Interviewer: The target is the bacterial (2Fe-2S)-binding protein. Both chains are numbered straight through from their first residue.
Target sequence: MVTTDDKRQVAVTIRHQGDERVHKLRRGLGFQALAAAAPTPIEFDCRAADCGICVIRVTEHPEHLSPPTTGERDFLTAMRAAPDERLACQCRVLGDVTVEVDDYGPG
Starting nanobody: EVQLVESGGGLVQAGESLRLSCAASGSVSFIYYMGWYRQPPGKQREGVAAINFFGNPHYAESVKGRFAISKANAKNTVYLQMNSLRPEDTAVYYCKVKMPLRSYWGQGTQVTVSS

Computed backbone of the complex, before any changes:
């Protein structure tokens, strides 16, 4: 039964350019697994906390993300990250969460 | 609000070089990422090169050894030196910068490499 497995899924809400989309993700997986399953606005490059392309803003339930890794913490400090910013490539999603990808592209 | 101005694009022959520039102006705060992307005709936009605030560069495999990214922090400007250009490098090139809570794209500059 599909409904009996909902407890192992978490809802990841991604806001970008005024749009909001809810994705389901198996608890404990990272944003990269979510991006592999469906298009998302979250970009990845280095995947090693070294480039900052994957920065997201956590607007709801930051406690539902795994603690920052050492490399993530160092990068976030050095980039002068806002308190609610994380590196998506370093996160595992442990509960429902809302994130924003803030992209003010051309025009 | 931040504006990005790309320049340096144009038409060149295969084997020649171009240097792209992208300058950020306006309400610029701390830029931690500057990068170049390109969109070839009829294809999706792809990453080309990026540089973090430490000055560490990253390159797409297709351009390693031919392209070099650099920045001038005092001018909030990123450069892309494109050497040994090939027809497959033909694309609209866009710069992107990231600041805490904000990302910005340029409007793009055309690079055309003829054989």
């Amino acid at each position: 039964m599909v409904t009996t497995d909902d407890k192992r899924q978490v809802a990841v809400t991604i806001r970008h350019q005024g749009d909001e989309r809810v994705h389901k993700l198996r608890r404990g997986l990272g944003f990269q697994a979510l991006a592999a399953a469906a298009p998302t606005p979250i970009e990845f490059d280095c995947r090693a906390a070294d480039c900052g392309i994957c920065v997201i803003r956590v607007t709801e339930h930051p406690e539902h993300l795994s603690p920052p890794t050492t490399g993530e913490r160092d990068f976030l400090t050095a980039m002068r990250a806002a308190p609610d910013e994380r590196l998506a490539c370093q996160c595992r999603v442990l509960g429902d969460v809302t994130v924003e990808v803030d992209d003010y592209g051309p025009g | 609000e931040v504006q990005l101005v790309e320049s340096g694009g144009g038409l060149v022959q295969a084997g020649e070089s171009l240097r792209l520039s992208c300058a950020a102006s306006g309400s610029v705060s701390f830029i931690y990422y500057m990068g170049w992307y390109r969109q070839p005709p009829g294809k999706q936009r792809e990453g080309v090169a990026a540089i973090n605030f430490f000055g560490n560069p990253h390159y797409a495999e297709s351009v390693k050894g031919r392209f070099a990214i650099s920045k001038a922090n005092a001018k909030n400007t990123v450069y892309l030196q494109m050497n040994s250009l090939r027809p497959e490098d033909t694309a609209v090139y866009y710069c992107k910068v990231k600041m805490p809570l904000r990302s910005y794209w340029g409007q793009g500059t055309q690079v055309t490499v003829s054989s």
Everything said here about structure or binding comes from computer prediction; none of it has been measured.

Interviewer: Take phenylalanine 30 to asparagine, proline 100 to arginine and leucine 101 to glycine together. Would that be a step backward for this binder?

Designer: Yes, predicted binding worsens, and the starting design stays in place. In it, Phe30 in CDR1 packs on the target's Met79 and Arg80. In CDR3, Pro100 also rests on Arg80, while Leu101 packs on Arg57, Ala82 and Glu85 and makes a backbone hydrogen bond to Glu85. With the substitutions, the model gives no placement reliable enough to read new contacts from. One likely factor is that glycine has no side chain to replace leucine's packing, but the three changes can't be separated.

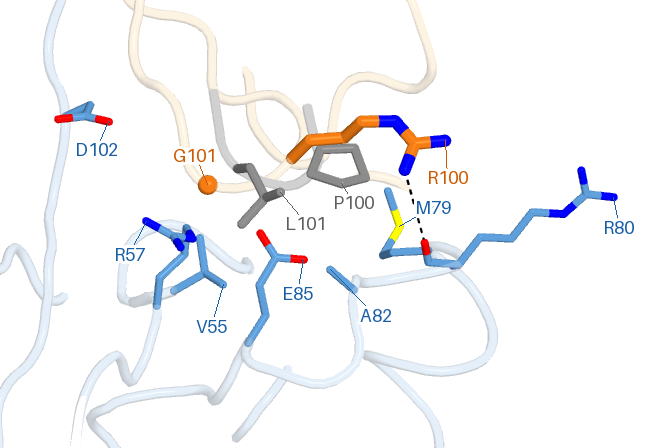
Leucine 101 to glycine and proline 100 to arginine, with the old side chains gray, the new ones orange and the target's residues, including Arg57, Arg80 and Glu85, blue. These views use one predicted model apiece and draw its polar contacts as dashes; the text goes by what most predictions agree on, which may be fewer bonds.

Interviewer: Next, lysine 96 to isoleucine with arginine 102 to methionine, both in CDR3. Tell me plainly whether the pair helps or harms the binder's binding.

Designer: It helps, according to the prediction, and both substitutions are carried forward. Lys96 forms a salt bridge with the target's Glu43, and Arg102 forms one with Asp102 while packing on the target's Tyr104. Afterwards Ile96 makes only slight contact with Ile53, and Met102 keeps the packing on Tyr104. Nearby, the binder's Tyr33 gains packing on Cys51, and Tyr37 trades its hydrogen bond to Glu43 for packing on Glu43 and Ile53. Losing two salt bridges would not suggest a gain, so the contacts leave this result largely unexplained.

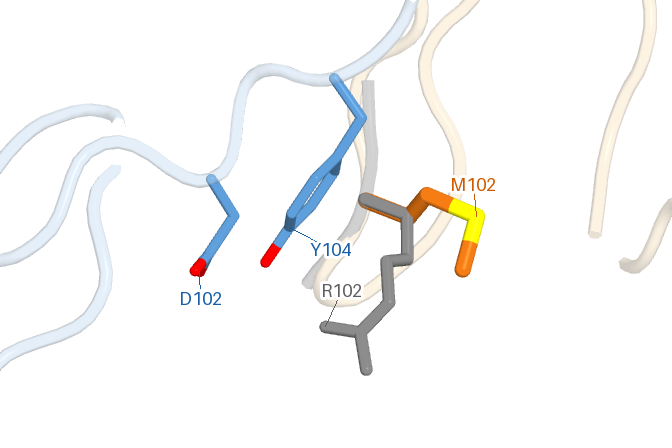
Arginine 102 to methionine, beside the target's Asp102 and Tyr104.

Interviewer: Imagine a version that differs from the best design so far only by histidine 58 to phenylalanine and isoleucine 96 to lysine. How would its affinity for the target compare?

Designer: Much lower, by prediction, so neither substitution is kept. His58, in CDR2, hydrogen-bonds to the target's Asp50 and packs on it; Phe58 packs on Cys46, Asp50 and Cys51 instead. Lys96 recovers the salt bridge with Glu43, and Tyr37 recovers its hydrogen bond there. Against that, Tyr33 loses its packing on Cys51, and Ser103 its packing on Asp103. Those losses look too small to account for so large a drop, and this step can't say which substitution is responsible.

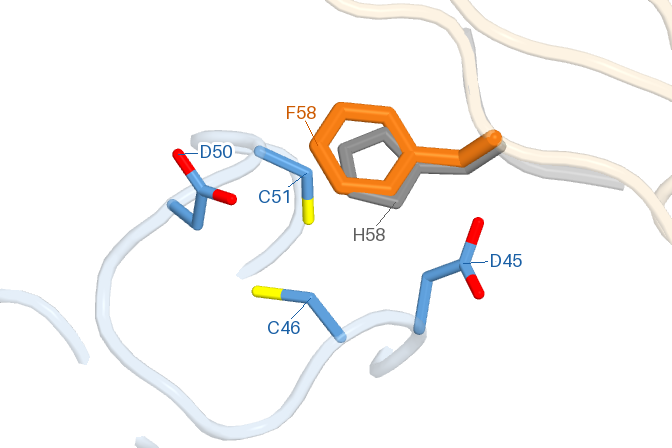
Histidine 58 to phenylalanine, near the target's Asp45, Cys46, Asp50 and Cys51.

Interviewer: Is binding to the target worse or better with proline 100 to serine alone?

Designer: Far worse, the model predicts, and Pro100 stays. It sits in CDR3 and packs on the target's Arg80. With serine, no dependable pose emerges, so its new contacts are unknown. Serine is smaller and more polar, which may weaken that packing while Leu101 is its neighbor.

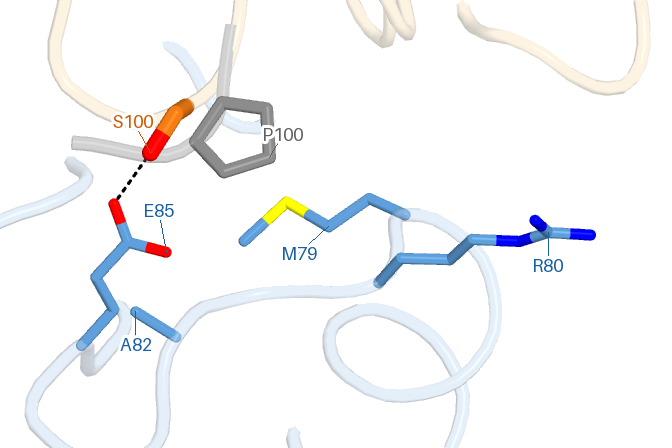
Proline 100 to serine, facing the target's Met79, Arg80, Ala82 and Glu85.

Interviewer: Could you say whether tyrosine 32 to histidine, leucine 101 to asparagine and methionine 102 to valine are, together, a favourable change for binding the target?

Designer: Unfavourable, and strongly so in the prediction; the best design so far is unchanged. Tyr32 in CDR1 packs on the target's Gly52, Val55 and Met79. Leu101 covers Arg57, Ala82 and Glu85 and has its backbone hydrogen bond to Glu85, and Met102 packs on Tyr104. The altered binder has no trustworthy pose. Asparagine is more polar than leucine and probably packs less well, though the blame can't be divided among the three.

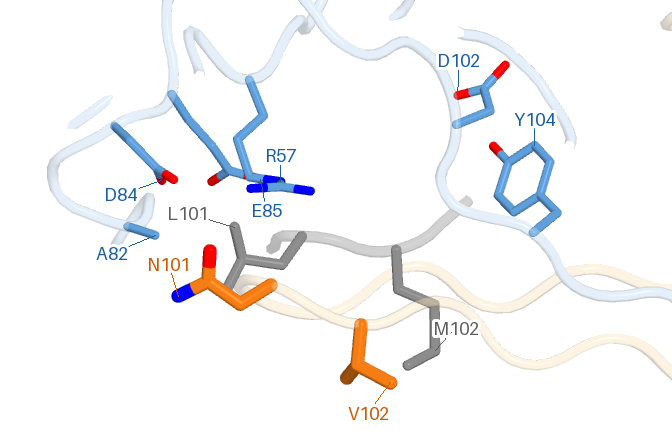
Leucine 101 to asparagine and methionine 102 to valine, near the target's Arg57, Glu85, Asp102 and Tyr104.

Interviewer: Would isoleucine 96 to lysine, by itself, be a step backward?

Designer: Yes, a large one: predicted binding falls sharply, and Ile96 remains. That is notable because Ile96 makes only slight contact with the target's Ile53, and lysine could in principle pair with Glu43. Here the model offers no confident placement to show whether it does. The contacts don't explain the size of the loss, but this step does isolate lysine 96 as harmful in this design.

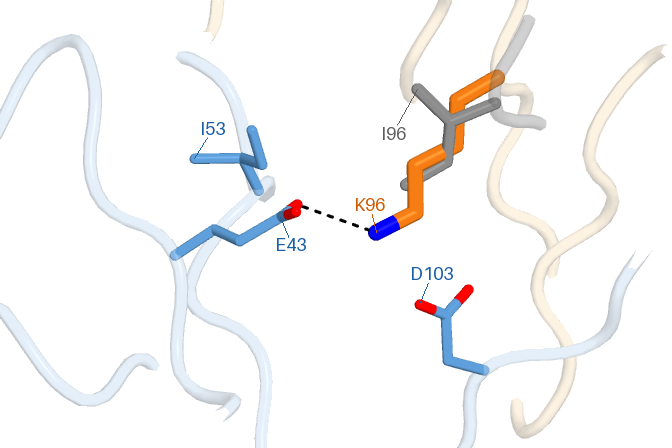
Isoleucine 96 to lysine, near the target's Glu43, Ile53 and Asp103.

Interviewer: Now tyrosine 32 to valine, proline 100 to serine and leucine 101 to tyrosine. Tell me plainly whether the set helps or harms the binder's binding.

Designer: The prediction says it helps, and all three go forward. Val32 packs on the target's Gly52, Phe75 and Met79, where Tyr32 touched Gly52, Val55 and Met79. Ser100 gives up Pro100's packing on Arg80 and hydrogen-bonds to Glu85. Tyr101 leaves Leu101's site for Ile56, Arg57, Glu100 and Val101, with a backbone-to-backbone hydrogen bond to Asp102. Tyr33 also gains a hydrogen bond to Asp45. Tyrosine's larger aromatic side chain plausibly suits that strand surface. Serine 100 fails alone beside Leu101 yet is accepted in this set, so its value seems to depend on its surroundings.

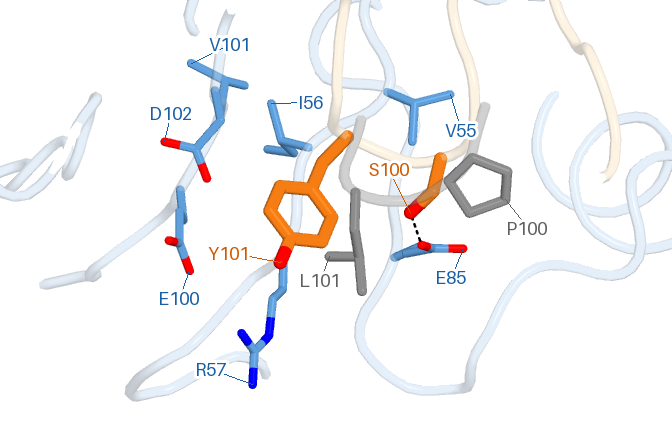
Leucine 101 to tyrosine and proline 100 to serine, with the old binder laid onto the new pose, near the target's Ile56, Arg57, Glu85, Val101 and Asp102.

Interviewer: Imagine a version that differs from the best design so far only by asparagine 52 to serine and tyrosine 101 to aspartate. How would its affinity compare?

Designer: Far lower, as modelled, so both are dropped. Asn52 in CDR2 hydrogen-bonds to the backbone and side chain of the target's Asp50 and packs on Asp50 and Cys51. Tyr101 packs along Ile56, Arg57, Glu100 and Val101. No reliable pose replaces these contacts. Aspartate would bring negative charge close to the target's Glu100 and Asp102, a probable source of repulsion, but the serine may contribute too.

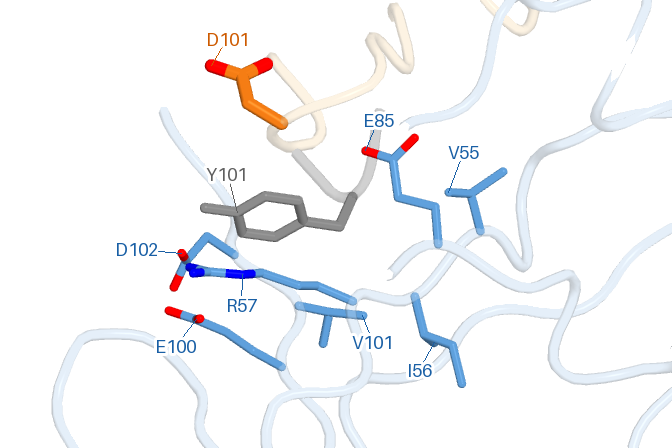
Tyrosine 101 to aspartate, with the variant laid onto the earlier design's pose, near the target's Arg57, Glu100, Val101 and Asp102.

Interviewer: Is binding worse or better with asparagine 52 to aspartate, histidine 58 to aspartate and tyrosine 101 to asparagine?

Designer: Much worse, in the prediction, and none is kept. Before the change, Asn52 holds Asp50, His58 hydrogen-bonds to Asp45 and packs on it, and Tyr101 has its strand contacts. Afterwards the pose is too uncertain to interpret. Two new acids in CDR2 would face an already acidic part of the target, so charge repulsion is a reasonable suspicion. The step doesn't separate that from the loss of Tyr101.

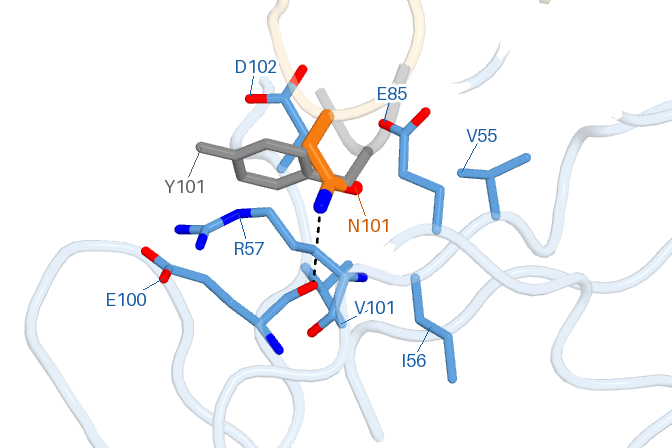
Tyrosine 101 to asparagine, near the target's Ile56, Arg57, Glu100, Val101 and Asp102.

Interviewer: Could you say whether valine 32 to phenylalanine, phenylalanine 53 to arginine and methionine 102 to phenylalanine are a favourable combination?

Designer: Unfavourable by a wide margin, on the model's account, so the best design so far stands. Phe32 actually reaches more of the target: Val55, Phe75, Met79 and Ala81. Phe102 keeps Tyr104 and adds Asp102. In CDR2, however, Phe53 packs on Phe75, Ala78 and Met79, while Arg53 keeps only Met79. Asn52 also loses Cys51, and Phe54 loses Ala78. A charged arginine is probably a poor match for that hydrophobic patch, though the other two substitutions aren't cleared.

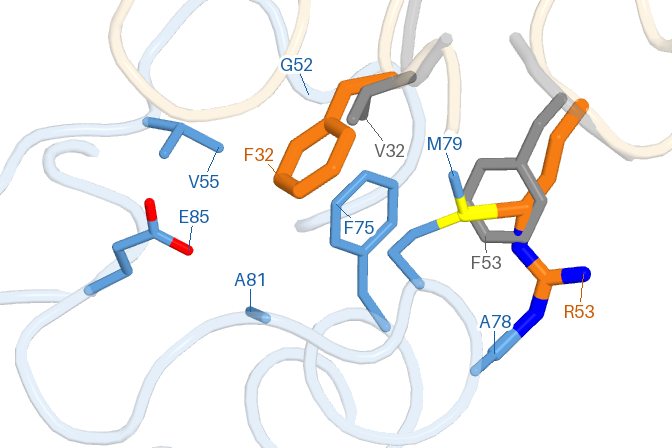
Valine 32 to phenylalanine and phenylalanine 53 to arginine, around the target's Val55, Phe75, Ala78 and Met79.

Interviewer: Would tyrosine 33 to asparagine be a step backward?

Designer: Yes, predicted binding worsens, and Tyr33 stays. This CDR1 residue hydrogen-bonds to the target's Asp45 and packs on Asp45, Cys51, Gly52 and Ile53. Asn33 hydrogen-bonds to the backbone of Cys51 but packs only on Ile53. Phe30 also loses its contact with Arg80. The likely reason is that asparagine is too small to cover what tyrosine covers.

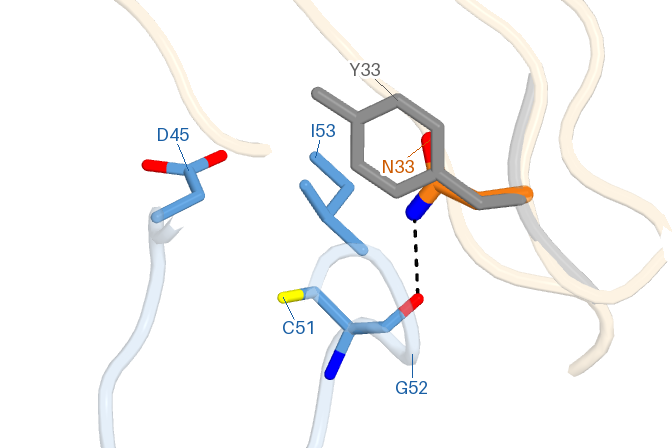
Tyrosine 33 to asparagine, near the target's Asp45, Cys51, Gly52 and Ile53.

Interviewer: Histidine 58 to phenylalanine comes up again, this time alone. Does it help or harm the binder's binding?

Designer: It helps, the model predicts, and Phe58 is carried forward. His58 has a hydrogen bond to the target's Asp45 and packs on it. Phe58 gives that up to pack on Cys46, Asp50 and Cys51. Gly106 of the binder also gains a backbone-to-backbone hydrogen bond with Gly107, while Phe30 loses Arg80. Phenylalanine's hydrophobic ring probably gains more from the cysteine surface than histidine gains from Asp45. In the earlier failure of this substitution, its partner, lysine 96, is the likelier culprit.

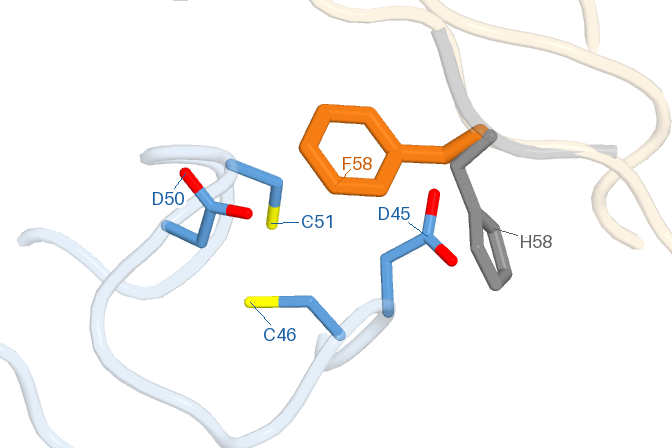
Histidine 58 to phenylalanine in the later design, near the target's Asp45, Cys46, Asp50 and Cys51.

Interviewer: Imagine a version that differs from the best design so far only by tyrosine 104 to proline. How would its affinity compare?

Designer: Far lower, by prediction, and the binder's Tyr104 remains. This CDR3 residue packs on the target's own Tyr104. With proline there is no dependable pose. Proline has no aromatic ring to offer the target's tyrosine, which may be much of the loss.

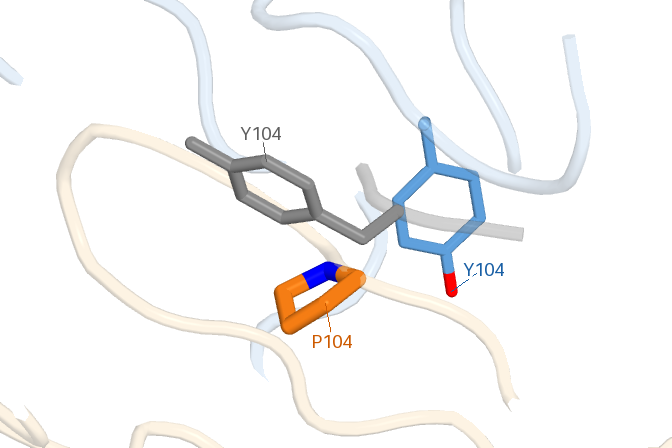
Tyrosine 104 to proline in the binder, facing Tyr104 of the target.

Interviewer: Is binding worse or better with serine 100 to proline and methionine 102 to arginine?

Designer: Far worse, as computed, so Ser100 and Met102 stay. Ser100 hydrogen-bonds to the target's Glu85, and Met102 packs on its Tyr104. The changed binder's pose can't be trusted. Proline's side chain can't form a hydrogen bond to Glu85, a plausible part of the loss, but arginine's share is unknown.

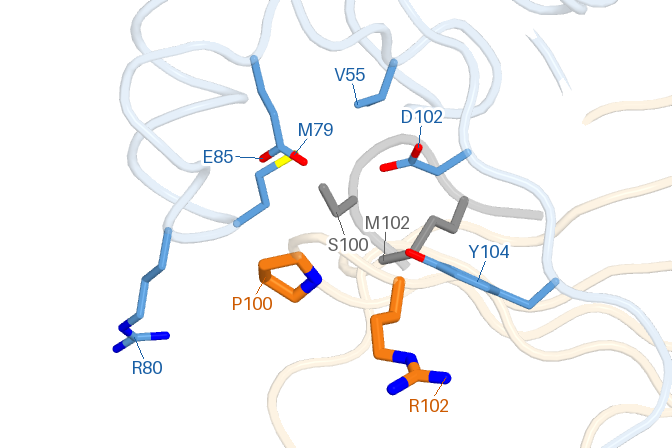
Serine 100 to proline and methionine 102 to arginine, near the target's Arg80, Glu85, Asp102 and Tyr104.

Interviewer: Could you say whether tyrosine 33 to isoleucine is a favourable change?

Designer: Unfavourable, the prediction says, and Tyr33 is kept again. Ile33 still packs on the target's Cys51 and Ile53 but loses Gly52 and the hydrogen bond to Asp45. Elsewhere, Lys98 loses its hydrogen bond to the backbone of Ile53, and Gly106 its bond with Gly107. Isoleucine has no polar group for Asp45, which probably matters.

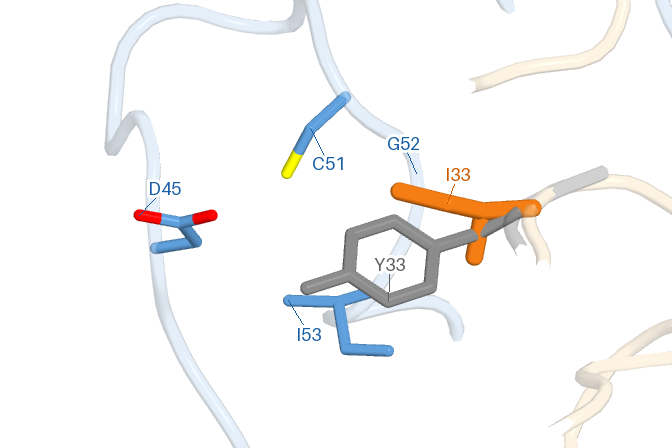
Tyrosine 33 to isoleucine, near the target's Asp45, Cys51, Gly52 and Ile53.

Interviewer: Would phenylalanine 30 to leucine with asparagine 52 to proline be a step backward?

Designer: Yes, a large one in the prediction, and neither is adopted. Phe30 packs on the target's Met79; Asn52 hydrogen-bonds to the backbone of Asp50 and packs on Cys51. No confident arrangement appears afterwards. Proline lacks the side-chain amide that asparagine uses, a likely cost, though leucine's effect isn't isolated.

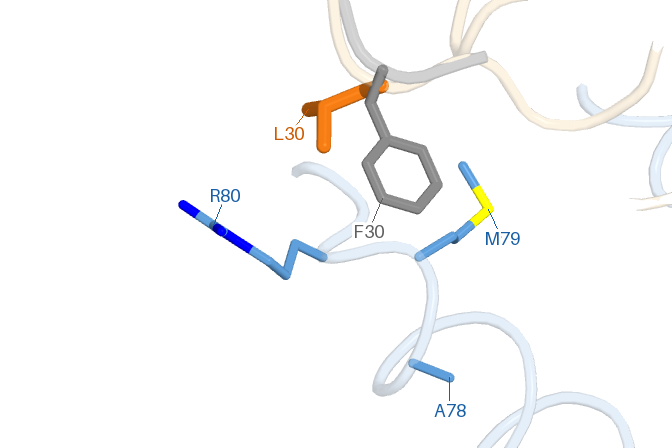
Phenylalanine 30 to leucine, with the variant laid onto the earlier design's pose, near the target's Ala78, Met79 and Arg80.

Interviewer: Which design is the overall best, then?

Designer: The one that enters that last step and survives it. It carries Val32, Phe58, Ile96, Ser100, Tyr101 and Met102, and its predicted binding is far better than the starting design's. Whether it really binds is unknown.
Final sequence: EVQLVESGGGLVQAGESLRLSCAASGSVSFIVYMGWYRQPPGKQREGVAAINFFGNPFYAESVKGRFAISKANAKNTVYLQMNSLRPEDTAVYYCIVKMSYMSYWGQGTQVTVSS

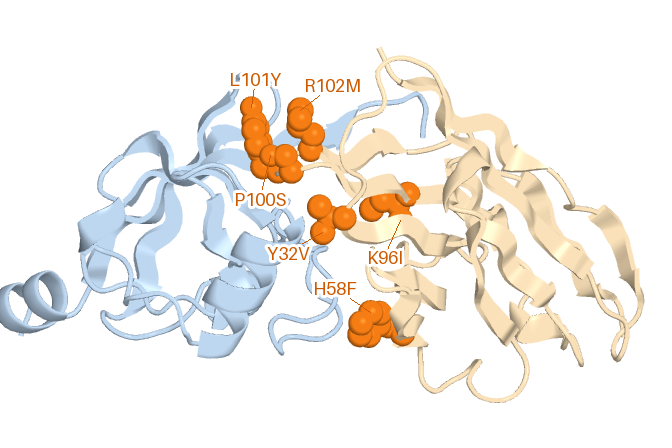
The whole final complex, with the target pale blue, the binder pale orange and the side chains that differ from the start shown as orange spheres.

Interviewer: What does this target want from a binder?

Designer: The predictions favor hydrophobic and aromatic side chains over the target's exposed nonpolar patches, with a few well-placed polar contacts at its acids. The clearest lessons come from single substitutions. Position 33 favors tyrosine, which combines packing with a hydrogen bond to Asp45; asparagine and isoleucine each do worse. Position 58 favors phenylalanine against Cys46, Asp50 and Cys51. Position 104 favors tyrosine over proline, and position 96 favors isoleucine over lysine, for reasons the contacts don't show.

Other lessons are less certain because the changes come in groups. Phe30, Val32 and Phe53 cover the Phe75 to Met79 patch, and arginine at 53 looks risky. Asn52 holds the backbone of Asp50, and every set that replaces it fails. Tyr101 suits the strand around Ile56, Arg57 and Val101; sets placing glycine, asparagine or aspartate there fail. Met102 packs on Tyr104, and no set that replaces it succeeds. Serine at 100 should be judged together with residue 101, since it fails beside leucine but is accepted with tyrosine.

What to avoid is adding acids opposite the target's own, trimming the large side chains that cover its surface, and assuming that a salt bridge must pay for itself. Lysine 96 can pair with Glu43 and still be predicted to weaken binding.